Shaping a nanobody against a bacterial antitoxin

A phenylalanine on one of the target's helices is the landmark of this binding site, an aromatic ring set among polar and aliphatic neighbors. The target is a ribbon-helix-helix domain protein, the antitoxin of a bacterial toxin-antitoxin system, and the binder is a nanobody of 124 residues. All structures here are predictions, and every shift in binding is a computational model's assessment of them rather than a measurement.

Target sequence: MDKKKQMIEYMVQDLIEIISETQNLEYENAMNLLYNSEIYNKLLDIETGLYRESPAYVYGLLQDEFNFGHIIQAEM

Starting nanobody: QVKLEESGGGLVQAGGSLRLSCAASERRLSLHLMAWFRQAPGAEREFVAVISILGTTTYYADSVKGRFTISRDNAKVTVYLQMNNLKREDTAVYFCAVGGIGTDVFSAEEYQYWGQGTQVTVSS

Folding the sequences together gives this model.
């Protein structure tokens, strides 16, 4: 199994847990929030290297996307 | 039990400085955006400043830009407001608040948790 793919899968699980806890959302709703984000697309792109960052850091990027719009693709 | 506790308020002369602190009771609040609001007598609660989880994105009300600085320490789960060159118009009860993803950062009604407030009084 590709180690980088496995690291991405662990990050996704961690992010869903963080979203669920911080937003008081059911797991499926937390998943949908993440999957509809541009940060998720960047996480899947191995060239970004986001899979190597901490879950807290990536979650902070997710907040910036939804709350502040400072990520270029979040400004659409 | 989620608790936010403000401190650092007081009486200060115009032109002076104060530093407000707000400590959160639970570590998970380090994964929330943090903001300051204020309420003058007879007025509605108004936005002052907000800081992102990473501390990299901030916004300020126009009335405080250049004079106030928001910062946070995630290890202590604490948000700060450095207030310089204080004016009589800054007199208010200052509240800290935390919000999650999707919060309209300027709308007090969308914040999840609030402190009890700390009084700031600026005299001539």
């Amino acid at each position: 199994m590709d180690k980088k793919k496995q690291m991405i899968e662990y990050m996704v699980q961690d992010l869903i847990e963080i979203i669920s806890e911080t937003q008081n959302l059911e797991y499926e709703n937390a998943m949908n929030l993440l999957y509809n984000s541009e940060i998720y697309n960047k996480l899947l792109d191995i060239e970004t290297g986001l899979y190597r960052e901490s879950p807290a850091y990536v979650y902070g990027l997710l907040q910036d996307e939804f709350n502040f719009g400072h990520i270029i693709q979040a400004e659409m | 039990q989620v608790k936010l506790e403000e401190s650092g308020g007081g009486l200060v002369q115009a032109g002076g400085s104060l530093r407000l602190s707000c400590a959160a009771s639970e570590r998970r609040l380090s994964l929330h955006l943090m903001a300051w609001f204020r309420q003058a007598p007879g007025a509605e609660r108004e936005f002052v400043a907000v800081i992102s989880i990473l501390g990299t994105t901030t916004y300020y009300a126009d009335s405080v830009k250049g004079r106030f600085t928001i910062s946070r320490d995630n290890a202590k789960v604490t948000v700060y407001l450095q207030m310089n060159n204080l004016k009589r118009e800054d007199t208010a009860v200052y509240f800290c608040a935390v919000g999650g993803i999707g919060t309209d950062v300027f709308s007090a009604e969308e914040y999840q948790y609030w402190g009890q407030g700390t009084q700031v009084t600026v005299s001539s």

Numbering is sequential along each chain, not by an antibody scheme. At the outset, that ring, target Phe68, is covered by binder Val50, Ser52, Thr57 and Tyr59 of the CDR2 loop and Val105 of CDR3. Binder Ile101 lies among target Leu33, Tyr59, Leu62, Gln63 and Phe66. Each variant is compared with the template, the best design up to that point, and all changes are in the binder.

S52N in CDR2 and G102D in CDR3 together give a predicted gain. Asn52 keeps the serine's contact with target Phe68, and its longer amide side chain adds a hydrogen bond to target Asp64, as does binder Thr57. Asp102 only grazes the target and loses the glycine's backbone bond to target Asn67, though binder Ile101 acquires one. The bonds to Asp64 are a plausible cause, but neither change is tested alone. Both enter the template.

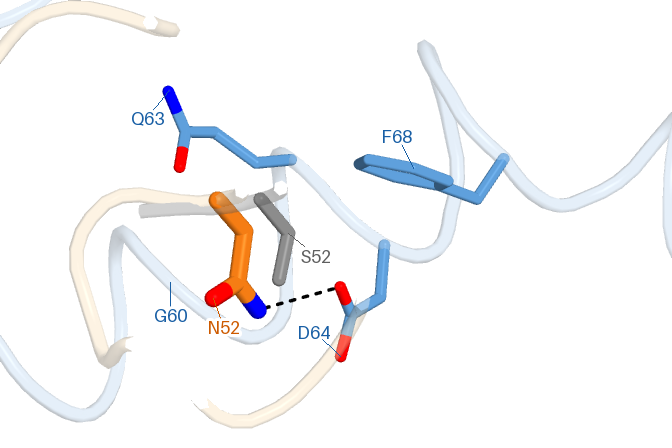
S52N beside target Gly60, Gln63, Asp64 and Phe68, with the old side chain in gray, the new one in orange and target residues in blue. In every panel, a dashed line is a polar contact in that particular model; the text counts only contacts that most of the models share.

T103I, in CDR3, is computed to be unfavorable. Either residue bonds to target Asn67 through its backbone, so the nonpolar side chain adds no contact of its own. Other contacts rearrange, and the disappearance of the bonds from binder Thr57 to target Asp64 and binder Ile101 to Asn67 may outweigh those gained.

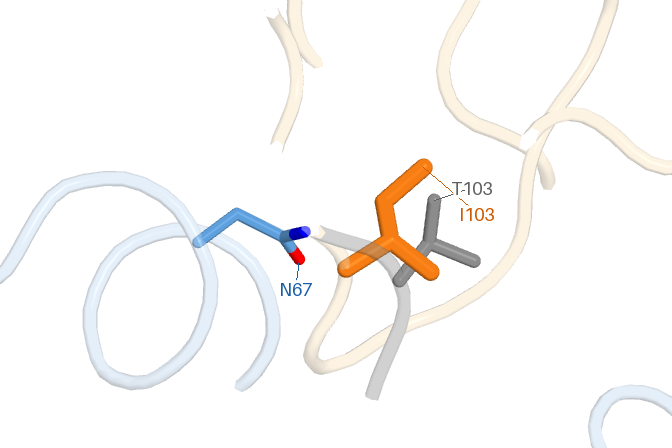
T103I beside target Asn67.

Enlarging a CDR3 ring with F106W brings a predicted loss. Phe106 rests on target Ile71, whereas the tryptophan variant cannot be placed reliably on the target. The bulkier indole may not fit there.

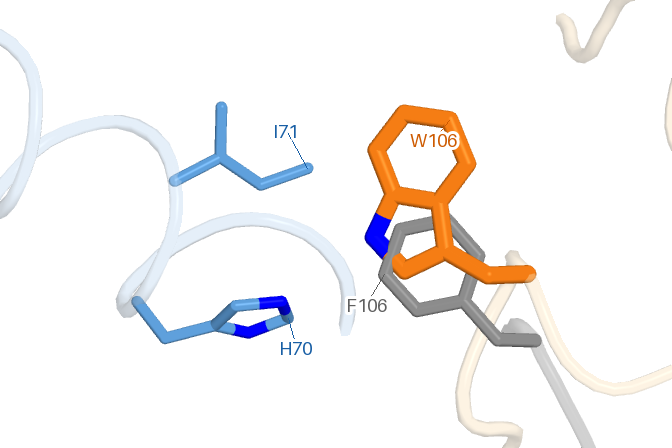
F106W with target His70 and Ile71.

Pairing N52T in CDR2 with I101L in CDR3 produces a large predicted loss, and the binding geometry becomes uncertain. The shorter threonine may not reach target Asp64 as Asn52 does, while leucine branches differently from Ile101 and may sit poorly against target Leu62 and Phe66. Either could be responsible.

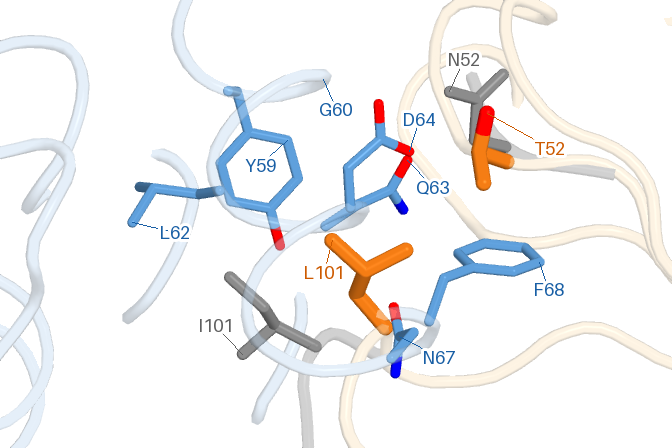
I101L and N52T, laid onto the earlier design's pose, with target residues including Leu62, Gln63, Asp64 and Phe68.

V50Y, in CDR2, is computed to be strongly unfavorable. Val50 lies against target Phe68, and with tyrosine no dependable complex emerges. Although aromatic rings often pair well, this spot probably has room only for something compact.

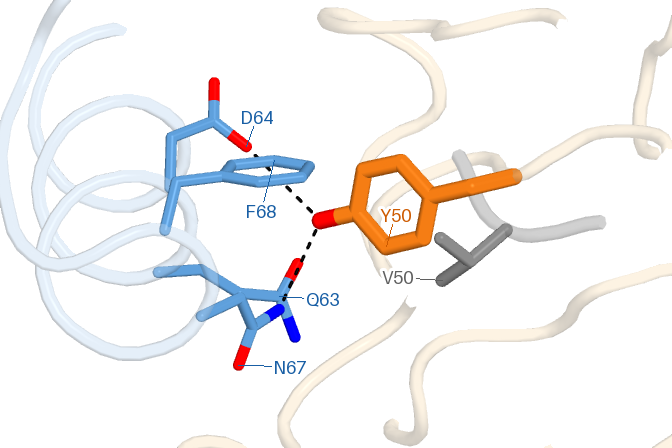
V50Y near target Gln63, Asp64, Asn67 and Phe68.

A large predicted loss follows from L33Q in CDR1 with Q112E in CDR3. In the template, binder Leu33 touches target Asn67 and Phe68, and Gln112 bonds to the backbone of target Thr22. The variant has no well-defined placement. Putting an amide against the ring could be costly, as could exchanging a hydrogen-bond donor for a carboxylate.

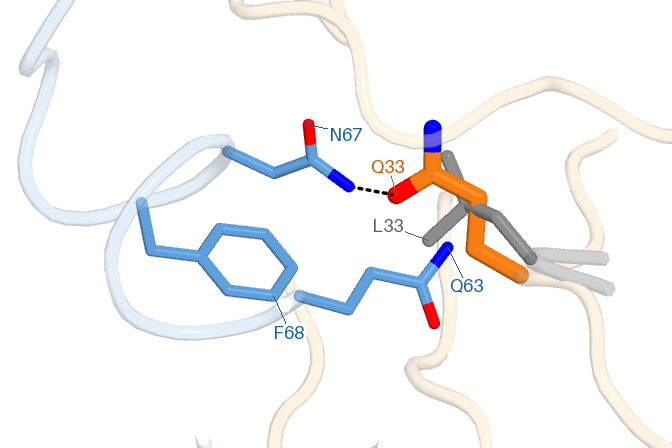
L33Q near target Gln63, Asn67 and Phe68.

The combination of Y59R in CDR2 and I101F in CDR3 is computed to be unfavorable. Binder Tyr59 spans target Phe68, Ile71 and Glu75. Arginine might in principle pair with the glutamate, but it gives up a flat ring, and phenylalanine may crowd the space Ile101 fills. The complex is too uncertain to distinguish these explanations.

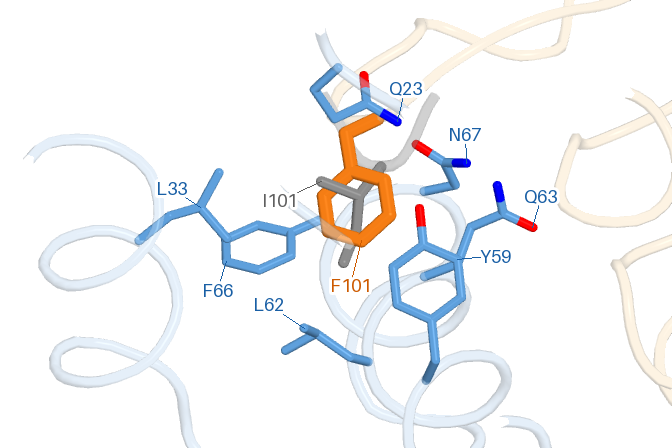
I101F among target Gln23, Leu33, Tyr59, Leu62, Gln63, Phe66 and Asn67.

V105F and Q112H, both in CDR3, amount to a predicted loss. Where Val105 touches target Asn67, the phenylalanine reaches target Phe68 and Ile71, a seemingly good nonpolar match. His112, however, has no consistent partner, and forfeiting the glutamine's bond to target Thr22 may cancel any benefit.

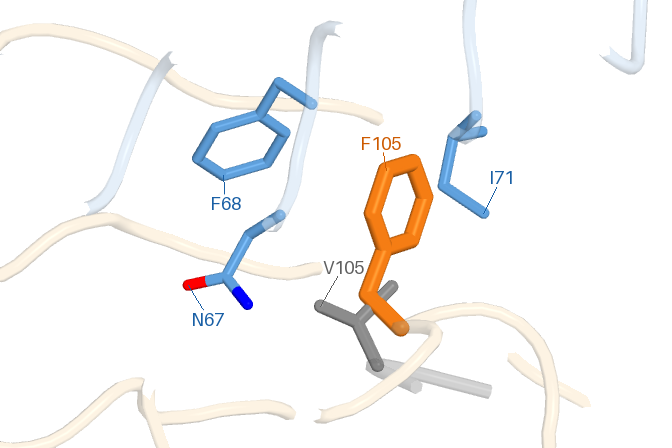
V105F with target Asn67, Phe68 and Ile71.

With L33I in CDR1 and G100D in CDR3, the result is a predicted loss. Ile33 retains the leucine's contacts and adds target Gln63, and Asp100 preserves the glycine's backbone bond to target Asn67. The bond from binder Gln112 to target Thr22 disappears, and the new carboxylate finds no partner, which may be a cost.

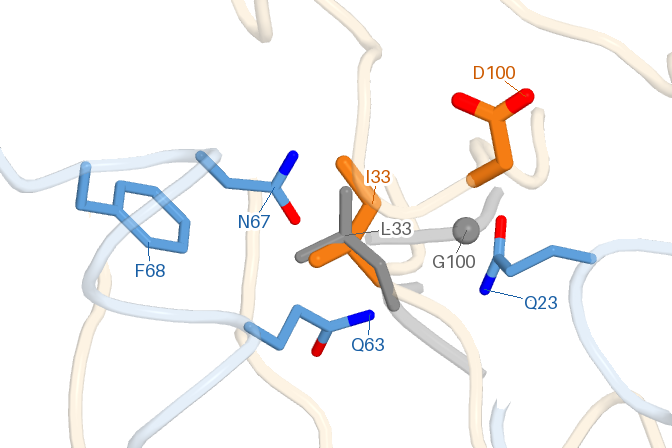
L33I and G100D with target Gln23, Gln63, Asn67 and Phe68.

H32F in CDR1 with T57I in CDR2 is computed to be favorable. Phe32 lies on target Thr22 as the histidine did. Ile57 gives up the threonine's hydrogen bond to target Asp64 but stays against that residue and Phe68. Binder Leu31 and Leu54 regain contact with target Tyr59 and Leu61, respectively, while binder Ile53 and Gln112 lose hydrogen bonds. Better nonpolar burial seems to compensate, although the credit cannot be divided. The template takes both changes.

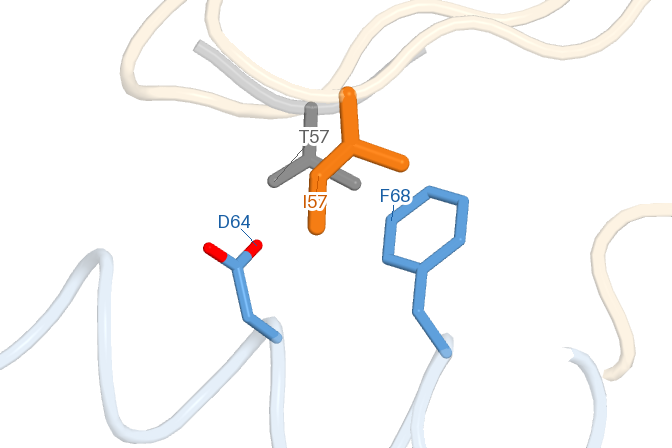
T57I against target Asp64 and Phe68.

Introducing G100P and F106L into CDR3 causes a large predicted loss. Proline has no amide hydrogen and restricts the backbone, and the glycine's bond to target Asn67 gives way to glancing contact. Leu106 no longer holds target Ile71 as the phenylalanine did, and binder Tyr59 leaves target Phe68.

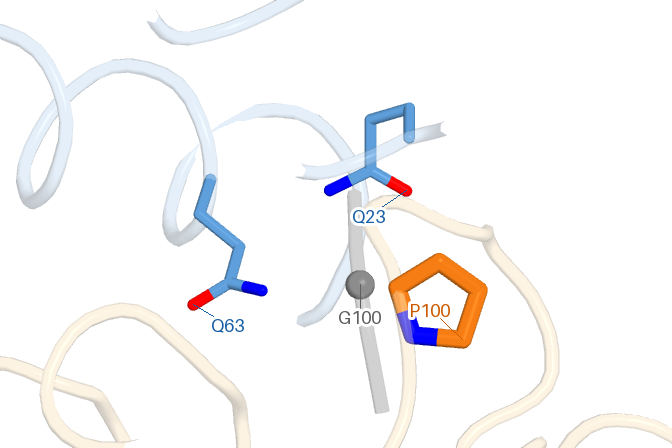
G100P near target Gln23 and Gln63.

I53Y in CDR2 and F106Y in CDR3 are jointly computed to be unfavorable. Ile53 covers target Tyr59, Gly60 and Gln63, while the tyrosine packs only on Gly60, with a backbone bond to Gln63. Neighboring binder Leu54 loses target Leu61, suggesting that the ring fits this helix less closely. Tyr106 keeps the contact with target Ile71.

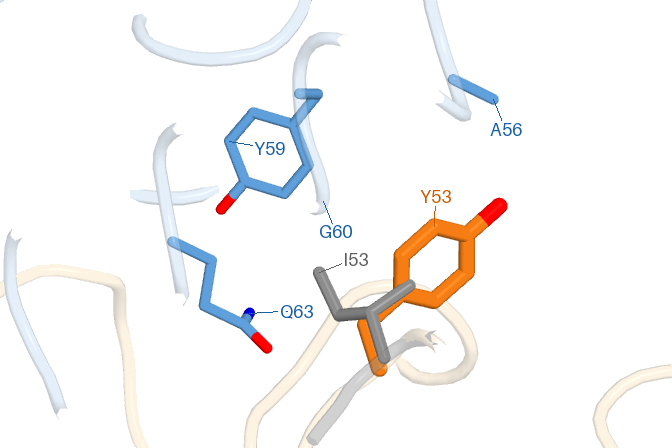
I53Y with target Ala56, Tyr59, Gly60 and Gln63.

The CDR3 pair T103P and F106Y yields a predicted loss. Pro103 lacks the threonine's backbone bond to target Asn67 and merely brushes target Phe66, and Tyr106 slips off target Ile71. Since tyrosine held that contact in the preceding variant, the proline may be distorting the loop.

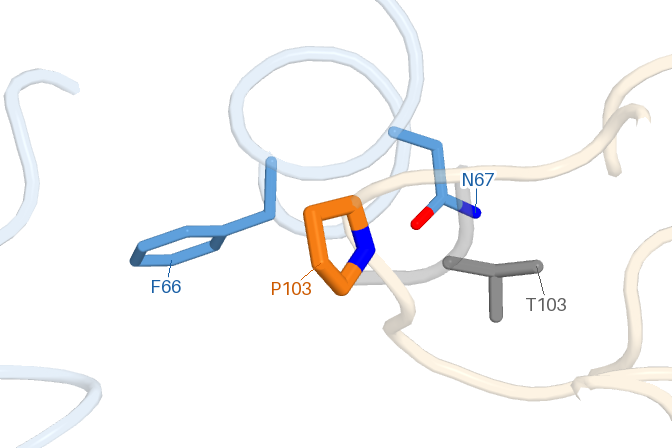
T103P beside target Phe66 and Asn67.

On its own, L33P in CDR1 is computed to be strongly unfavorable. The leucine reaches target Phe68, but proline touches only target Gln63. Uncovering part of the ring and constraining the backbone probably both contribute.

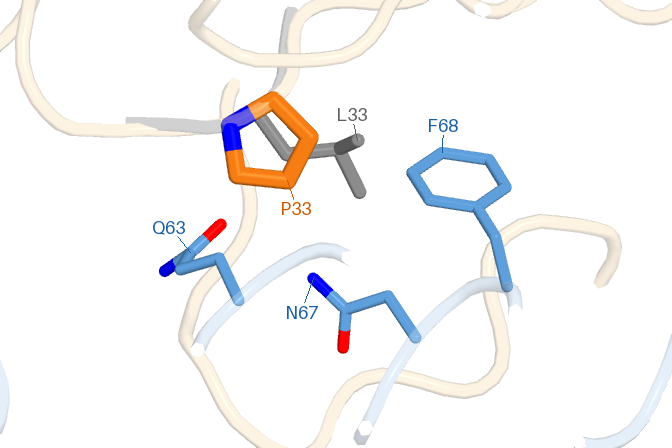
L33P near target Gln63, Asn67 and Phe68.

T103I, applied now to the template containing Phe32 and Ile57, gives a predicted gain and is kept. The backbone bond to target Asn67 persists, binder Leu31 gains target Ile18, and binder Gln112 recovers its bond to target Thr22. The effect appears indirect. This template has no Thr57 bond to lose, which might explain the reversal, but the contacts do not settle it.

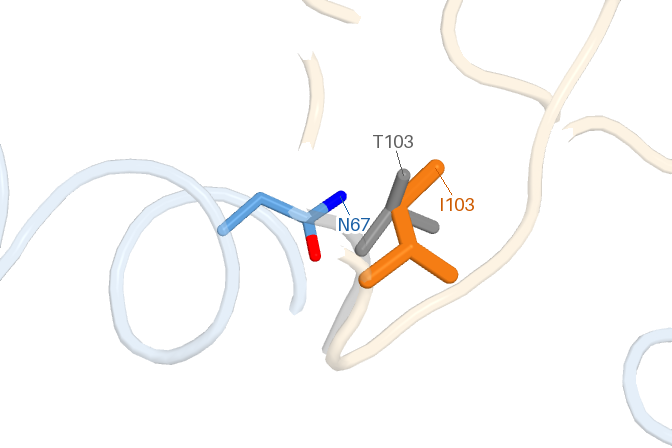
T103I next to target Asn67.

N52D in CDR2 with G100S in CDR3 is computed to be unfavorable. Ser100 keeps the glycine's backbone bonds to target Gln63 and Asn67 and adds a hydrogen bond to target Thr22. Asp52, however, replaces the asparagine's bond to target Asp64 with a nearby like charge, and repulsion is the likelier cause.

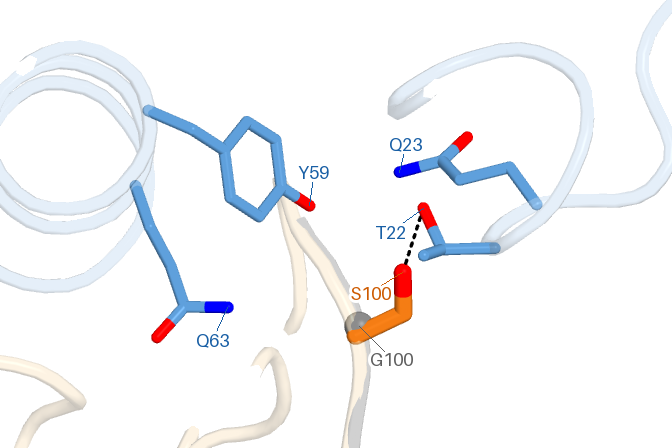
G100S with target Thr22, Gln23, Tyr59 and Gln63.

The best design overall carries H32F, S52N, T57I, G102D and T103I. It represents a large predicted gain over the start, with a confidently modelled interface.

Final nanobody: QVKLEESGGGLVQAGGSLRLSCAASERRLSLFLMAWFRQAPGAEREFVAVINILGTITYYADSVKGRFTISRDNAKVTVYLQMNNLKREDTAVYFCAVGGIDIDVFSAEEYQYWGQGTQVTVSS

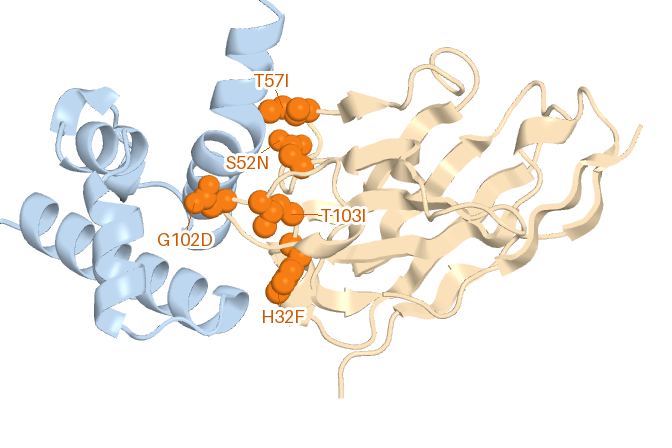
The final complex, with the target in pale blue, the binder in pale orange and the side chains that differ from the start as orange spheres.

The predictions favor a binder that surrounds target Phe68 with closely fitting nonpolar groups: a compact valine at binder position 50, leucine or a similar side chain at 33, and Ile57 and Tyr59 alongside. Target Asp64 appears to suit a neutral hydrogen-bond donor such as binder Asn52. Target Gln63 and Asn67 are held by the backbone of CDR3 around positions 100 to 103, with binder Ile101 seated against target Leu62 and Phe66. At the margins, the preferred designs keep binder Ile53 and Leu54 over target Gly60, binder Phe106 on target Ile71, and binder Gln112 near the backbone of target Thr22.

The predictions disfavor larger rings at binder positions 50 and 106 and proline at 33. With less certainty, because these changes come in pairs, they also argue against proline at 100 or 103, a negative charge at 52, and replacing Ile53 or Ile101. Isoleucine at 103 is favored only in the design that also carries Phe32 and Ile57, so a change needs to be judged in the sequence that will carry it.